The target is an Ecp2 effector domain-containing protein from the fungal family Mycosphaerellaceae. The site is a face of β-strands with aromatic and aliphatic side chains set among charged ones, bordered by loops. Nothing was tested in the lab, so every structure and binding effect here is a model's prediction.

Target sequence: MQFATTILTLLAATSALAAPVDSNTSSLQARKVAPEQSTCKAYRNDMVNVNESVFIVTLGRPYLGGGRCKELRDKINGVAKVNYMKCSGSSGKTNTKLAIHSDMQGANIANMNRGLKAAYPEIKFNCPTSIYNP

Starting minibinder, 74 residues: NILIIIILKKMAKKYFDFLLDEYKELREELKKQGGKNKEIIKQLREIFTAMLELHNQGIRFKKNKYGIYYLVPQ

A model of the two together, with the target as the first chain:
């Protein structure tokens, strides 16, 4: 228990640079997402008796220190259930990144784009409706 | 600076290996407890999110037929 907590804390601190770990090509740059655009990839997190869909969303609006994160979570949750969401900045001051965990159920998967749209009406979202591991 | 990029890439792979070991260990512990530990589930969510952040930055991994994640050579 204590080792797991300490490890997570240390890794979070050492990951301040967002570990620029891409290949030997455009490796240091996160691709900027233009205003009103987004990217979305969906993954499955299998936690024994709990299976979750995890949506990694980058969108073209500034993070601004995270002041909107709670509002965004609440708006998304009103449409597609949110169990856990990480909200962070991306590409300097131009993008917001969301990691959204939902129960892996057809309604949550089918409704995630509508939930995101409720939070950001001006942005086009294209989250996949099929979940697969990387 | 190419040297800095190579060092950061190597550190990120070591970090991912560490996350992967923690994920496996916590998932096994969760299984022993019948899948009903909210604190372990919270930690698995955080670790899996960190793994996906590295994946989206270019660290490639796959899941084998036994449910075990592993790094894919670049």
């Amino acid at each position: 228990m204590q080792f797991a907590t300490t490890i997570l804390t240390l890794l979070a601190a050492t990951s301040a640079l967002a570990a620029p770990v891409d290949s030997n090509t455009s490796s240091l740059q996160a691709r900027k997402v233009a205003p009103e655009q987004s990217t979305c990839k969906a993954y499955r997190n299998d936690m024994v008796n709990v299976n979750e869909s995890v949506f990694i969303v980058t969108l073209g609006r500034p993070y601004l220190g995270g002041g909107r994160c709670k509002e965004l979570r609440d708006k998304i949750n009103g449409v597609a259930k949110v169990n856990y969401m990480k909200c962070s900045g991306s590409s300097g001051k131009t993008n917001t990144k969301l990691a959204i965990h939902s129960d892996m159920q057809g309604a949550n998967i089918a409704n995630m784009n509508r939930g995101l749209k409720a939070a950001y009406p001006e942005i086009k979202f294209n989250c996949p409706t099929s979940i697969y591991n990387p | 600076n190419i040297l800095i990029i190579i060092i950061l890439k190597k550190m990120a792979k070591k970090y991912f290996d560490f996350l992967l070991d923690e994920y496996k260990e916590l998932r096994e512990e969760l299984k022993k407890q019948g899948g009903k530990n909210k604190e372990i589930i919270k930690q698995l969510r955080e670790i899996f999110t960190a793994m996906l952040e590295l994946h989206n930055q270019g660290i490639r991994f796959k899941k084998n037929k036994y449910g075990i994640y592993y790094l894919v050579p670049q």

The binder's second helix lay across the strands, with F48 and L52 on the target's Y43 and V54, and R45 and E53 salt-bridged to the target's E52 and K86. Its first helix ran past the target's N45 to V48. Each candidate was made from the best design so far, the template, and compared with it. All changes are to the binder.

The first candidate combined I5T, L8D and Y23N in the first helix. I5 and L8 had grazed the target's L28, while Y23 hydrogen-bonded to its N45 and the backbone of D46. In this variant, the predicted bond with the target was weaker than in the template. The binder shifted, T5 only brushed the target's S26, and D8 and N23 made no lasting contact. Asparagine was probably too short to replace tyrosine's hydrogen bonds, though the other changes may have contributed.

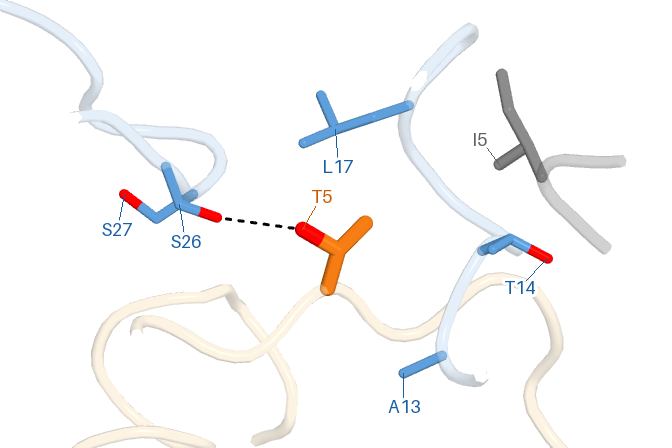
I5T near the target's S26 and S27, with the old binder laid onto the new pose; in close-ups the old side chain is gray, the new one orange and the target blue. Throughout, dashed lines are the polar contacts of just the one model drawn; a bond that most other predictions lack is treated as absent in the text.

Y15D and Q57D put acids in the first and second helices, replacing residues with no steady hold on the target. The pair had essentially no effect on predicted binding. Neither aspartate found a partner, which may explain the tolerance, although binder F61 slipped off the target's P134.

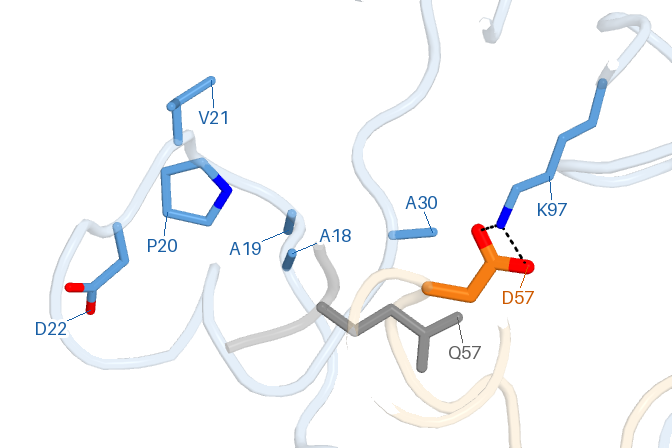
Q57D with the target's A18 to D22, A30 and K97.

Q57M alone put a flexible, nonpolar side chain at that same unengaged position. Carrying it, the binder was predicted to bind like the template. M57 just brushed the target's S15, apparently too lightly to matter.

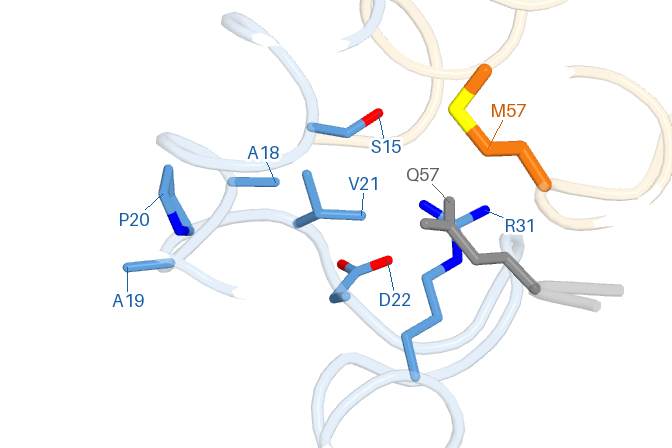
Q57M with the target's S15, A18 to D22 and R31.

G35H added a side chain in the loop between the helices, where glycine had skimmed the target's V48 and N49. The modelled bond was about as strong as the template's. H35 packed on both and hydrogen-bonded to N49, but binder G34 lost its own bond to N49 and binder L30 left the target's M47 and V48. Gains and losses seem to have cancelled.

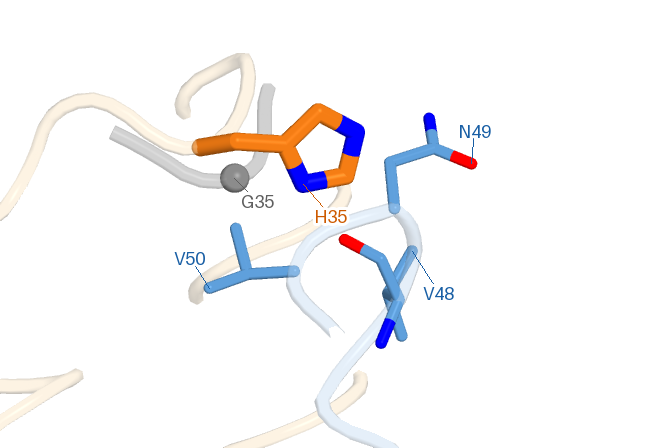
G35H with the target's V48, N49 and V50.

R27M, E53D and F61L came together. R27, in the first helix, had bonded to the target's D46 backbone and packed on V48; E53 paired with the target's K86; and F61, on the binder's first strand, rested on the target's P134. The trio greatly weakened predicted binding. In a shifted pose, M27 lay on the target's M47, D53 bridged to K86 and K97, and L61 moved to Y43. Since the salt bridge survived, losing arginine's hydrogen bond or the aromatic ring may have mattered more, but neither was tested alone.

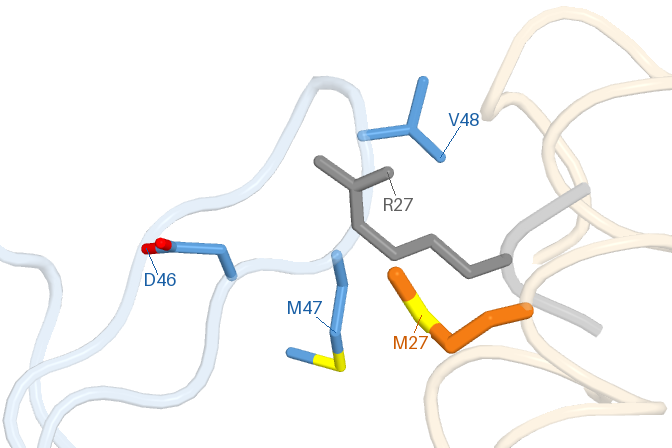
R27M with the target's D46, M47 and V48.

L52A trimmed a second-helix leucine that had packed on the target's Y43, V54 and I56. Carrying L52A, the binder was predicted to bind better, and it became the template. A52 still touched Y43 and I56, and its backbone hydrogen-bonded to Y43. Binder H55 gained a bond to the target's Y43 and packing on Y132, while binder T49 reached the target's A99. The smaller side chain probably let the helix settle more snugly on the strands.

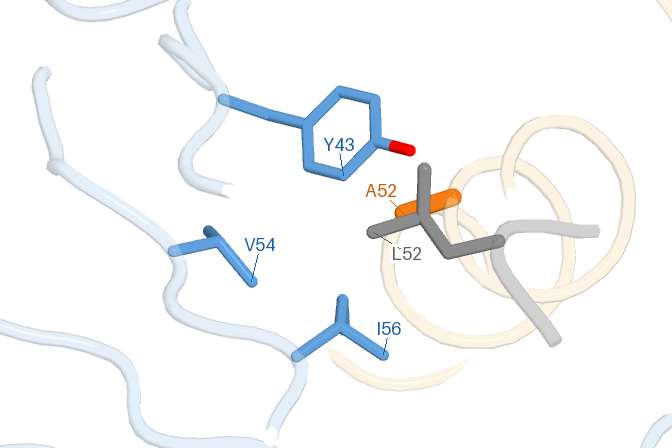
L52A with the target's Y43, V54 and I56.

Next came Y23R, E46Q and A52G. In the new template Y23 lay on the target's M47, E46 in the second helix on its Y84, and A52 on its Y43 and I56. In this variant, the computed bond was weaker than in the template. R23 hydrogen-bonded to the target's N45 and D46 backbone, but Q46 and G52 hardly reached their old partners. Glycine removes the methyl group and tends to destabilize helices, making it a plausible but unproven cause.

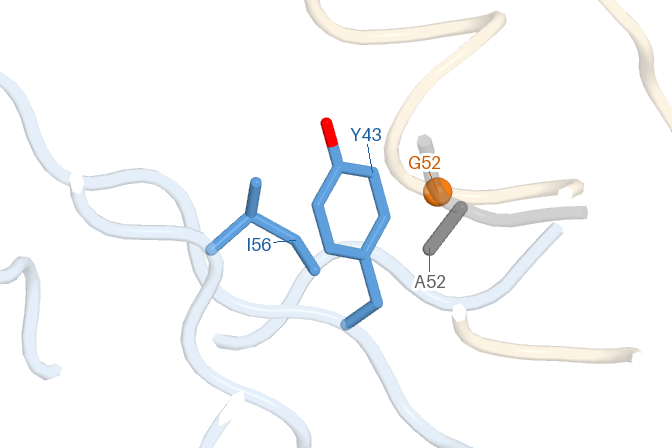
A52G with the target's Y43 and I56.

E46Q was then paired with N56V, further along the second helix. E46 had rested on the target's Y84, and N56 had packed and hydrogen-bonded against its K41. The pair improved predicted binding and was carried forward. Q46 lay on the target's Y84 and L11, while V56 packed on K41, Y43 and I56. Valine plausibly suited this largely nonpolar patch, which includes lysine's hydrocarbon stem, though the credit belongs to the two changes jointly.

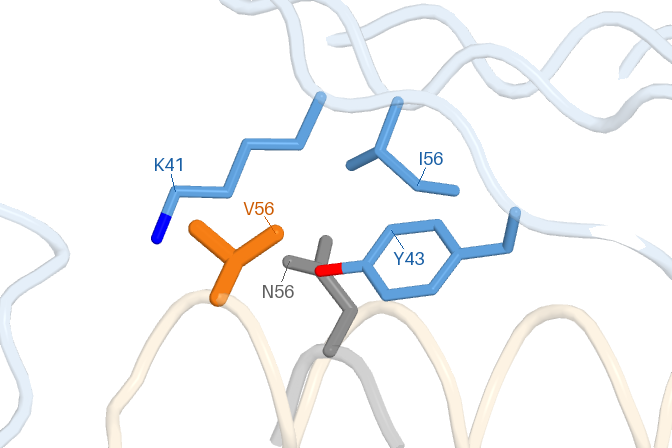
N56V with the target's K41, Y43 and I56.

R45N shortened the second-helix arginine that formed a salt bridge with the target's E52 and lay against its Y84 and H101. Carrying R45N, the binder was predicted to bind far worse than the template. It could no longer be placed on the target with confidence. Asparagine lacks both the charge and the reach of arginine, which suggests that this residue was an anchor.

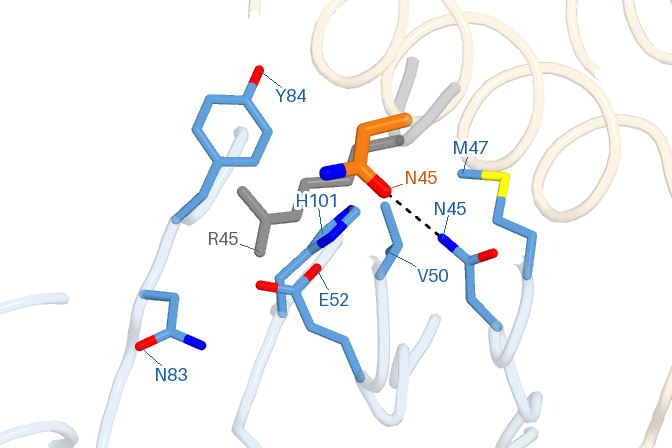
R45N with target residues including E52, Y84 and H101.

M51F, H55N and Q57M all fell in the second helix. M51 had touched the target's M47, H55 had bonded to its Y43 and packed on Y132, and Q57 by now rested on its L28 and A30. The predicted bond was about as strong as the template's. F51 stayed on M47, N55 kept the bond to Y43 without reaching Y132, and M57 packed on L28 with a backbone hydrogen bond. Each replacement seems to have done much the same job as before.

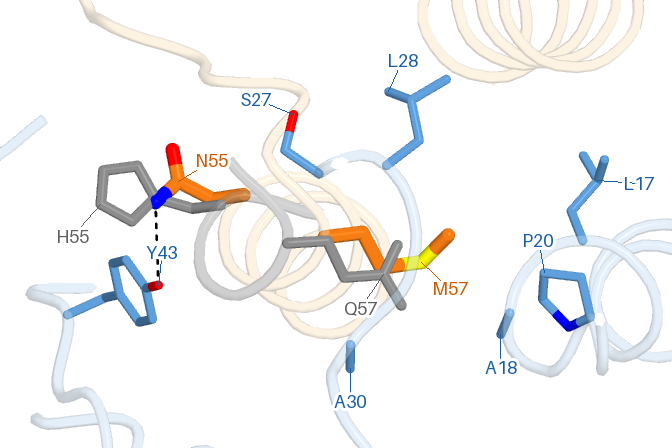
Q57M and H55N with target residues including L28, A30 and Y43.

I5L and L19F in the first helix were joined by E39L in the second. I5 had packed on the target's T25 and E39 on its A4, while L19 had no steady partner. The set weakened predicted binding. F19 gained the target's L10, L11 and T14, but L5 only skimmed S27 and L28, and L39 lost contact. Binder Y23 and R27 also regained their original hydrogen bonds as Y23 left the target's M47. Added nonpolar surface was evidently not enough, and the contacts single out no cause.

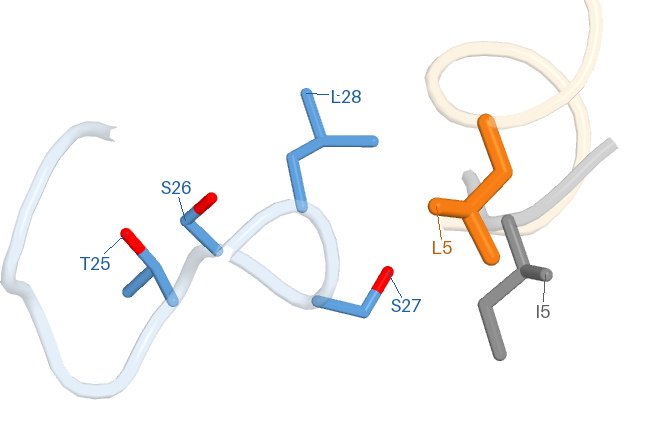
I5L with the target's T25 to L28.

E29N replaced a first-helix glutamate that had leaned on the target's F3. Carrying E29N, the binder was expected to bind worse than the template. N29 made no steady contact, and Y23 and R27 rearranged as in the previous candidate. The lost packing, or asparagine's poorer fit in a helix, could account for the result.

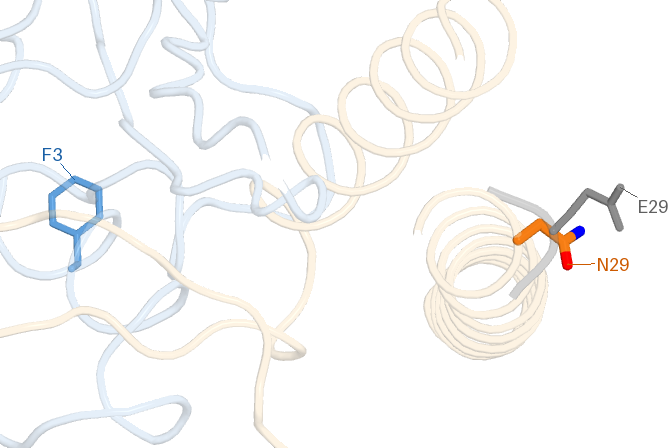
E29N with the target's F3.

A52L restored the original leucine where alanine sat on the target's Y43 and I56. In the A52L variant, the modelled bond was weaker than in the template. L52 touched both and regained the target's V54, yet the pose shifted. As in the earlier comparison, the extra bulk seemed to cost more in helix fit than it earned in contact.

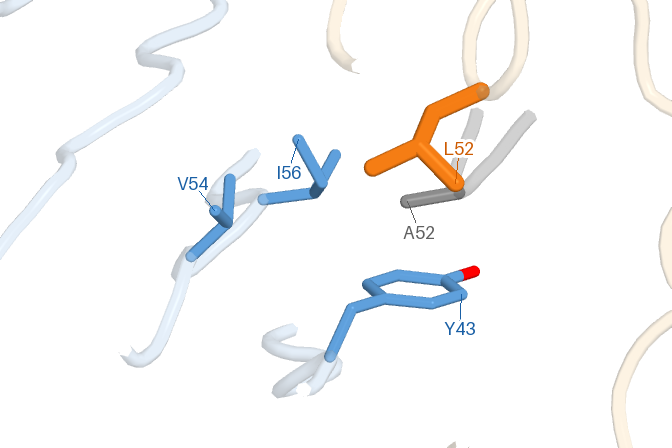
A52L with the target's Y43, V54 and I56.

A52F put an aromatic ring in place of the same alanine, over the target's Y43 and I56. It sharply weakened predicted binding, and no reliable arrangement of the complex emerged. There was probably no room for a rigid ring between helix and strands.

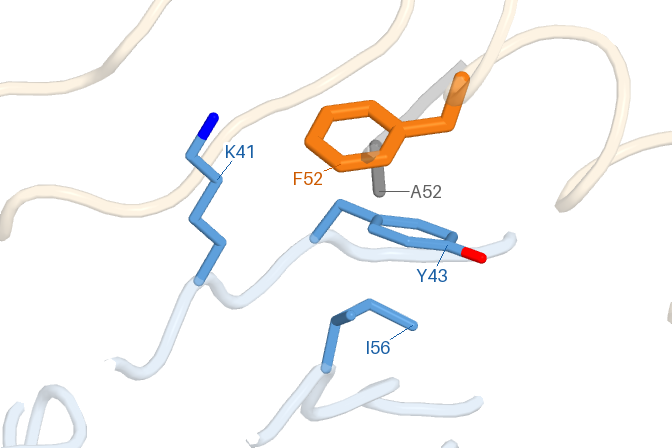
A52F with the target's K41, Y43 and I56.

L19F, L26R and L30M altered the first helix. L19 had been free of the target, L26 packed on its I7, and L30 grazed its M47 and N49. Carrying all three, the binder was predicted to bind far worse than the template. It adopted a different pose, with R26 and M30 on the target's Y84 and F19 unengaged. A charge among the helix's leucines may have upset its packing, but that change was not isolated.

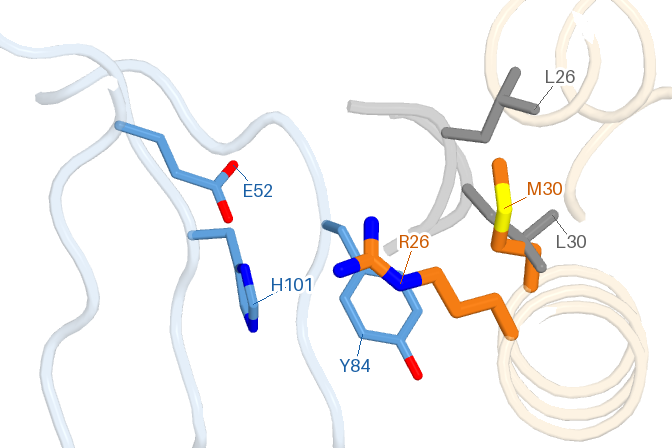
L26R and L30M with the target's E52, Y84 and H101, the old binder laid onto the new pose.

Y15D, H55D and Q57D introduced three acids. In this template Y15 packed on the target's T14 and bonded to its backbone, H55 held its Y43 and Y132, and Q57 lay on its L28 and A30. The computed bond was weaker than the template's. The binder sat differently, and none of the aspartates kept a steady contact. Y15D and Q57D had been tolerated earlier, but perhaps those positions now had contacts worth losing.

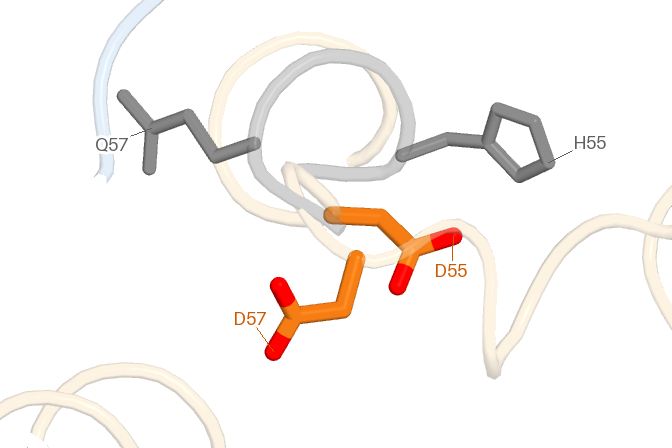
Q57D and H55D, with the old binder laid onto the new pose and no target residue close enough to draw.

H55D was then tried alone, replacing the histidine on the target's Y43 and Y132. It had no appreciable effect on predicted binding. D55 gave up Y132 but, like asparagine before it, kept its packing and hydrogen bond with Y43. The previous loss therefore probably involved the other acids, or the combination.

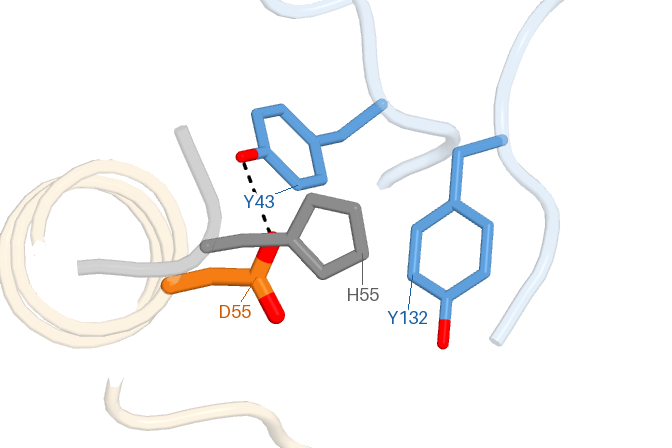
H55D with the target's Y43 and Y132.

A52W came with K63N on the binder's first strand. A52 had touched the target's Y43 and I56, and K63 formed a salt bridge with its D46 while lying near the like-charged R44. Carrying both changes, the binder was predicted to bind far worse than the template. W52 kept only Y43, and N63 lost contact. Crowding by tryptophan would fit the phenylalanine result, although the lost salt bridge may have added to the cost.

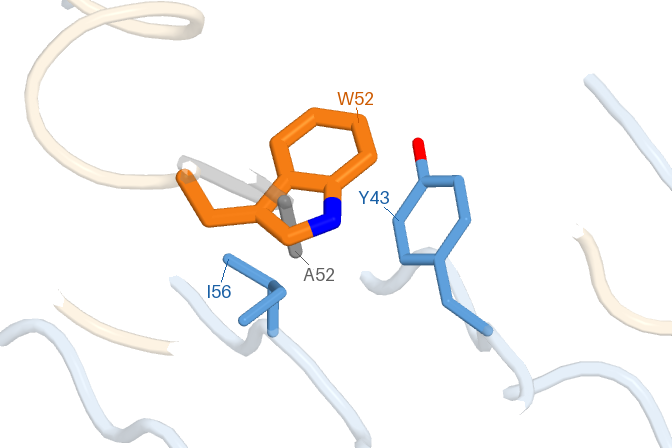
A52W with the target's Y43 and I56.

I5K and L20A in the first helix were combined with Q57M. I5 had packed on the target's T25, L20 had no steady partner, and Q57 lay on the target's L28 and A30. In this variant, the predicted bond was stronger, and it became the template. K5 stayed on T25, M57 packed on L28, A20 remained unengaged, and binder A12 newly reached L28. Binder Y23 regained its hydrogen bonds, but it had done so in weaker candidates too. The contacts do not clearly explain the gain, and Q57M alone had been neutral in the starting design.

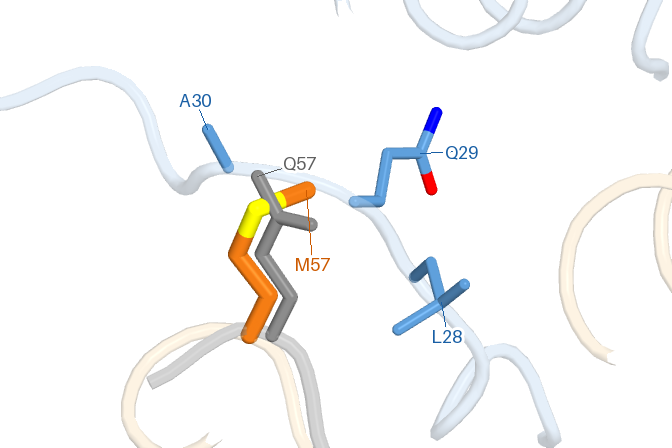
Q57M with the target's L28, Q29 and A30, the old binder laid onto the new pose.

That candidate was the best overall, carrying I5K, L20A, E46Q, L52A, N56V and Q57M. Its interface was modelled with confidence, and it was predicted to bind far better than the starting design.

Final sequence: NILIKIILKKMAKKYFDFLADEYKELREELKKQGGKNKEIIKQLRQIFTAMAELHVMGIRFKKNKYGIYYLVPQ

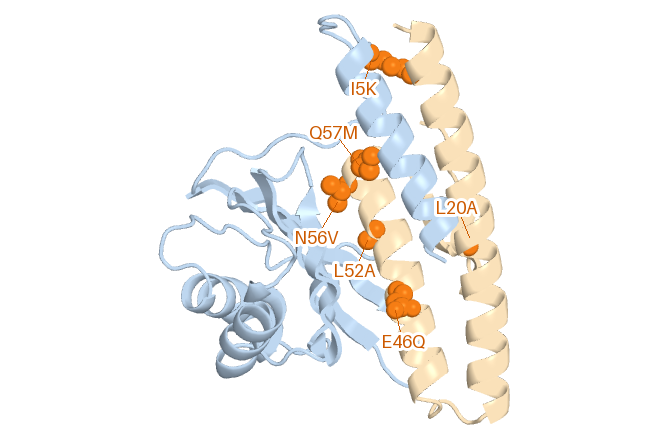
The final complex, with the target pale blue, the binder pale orange and the side chains that differ from the start as orange spheres.

For this target, the predictions favor a helix seated closely on the strands. Binder position 45 wants a long, positive side chain that reaches the target's E52 while lying along Y84 and H101. Position 52 wants a small one over the target's Y43 and I56, with alanine preferred to leucine. Valine at 56 suits the same patch, at least alongside glutamine at 46, and position 55 accepts several polar residues that can hydrogen-bond to the target's Y43.

Around that core, the best design kept F48 on the target's Y43 and V54, T49 on its H101, and E53 and K63 paired with its K86 and D46. It also kept Y23 and R27 along the target's N45 and D46, and F61 on its P134. None of these was changed alone, so their individual worth is less certain. The predictions argue most clearly against shortening R45 or putting an aromatic ring at 52, and more tentatively against glycine at 52, asparagine at 29, arginine at 26, or several acids at once at 15, 55 and 57.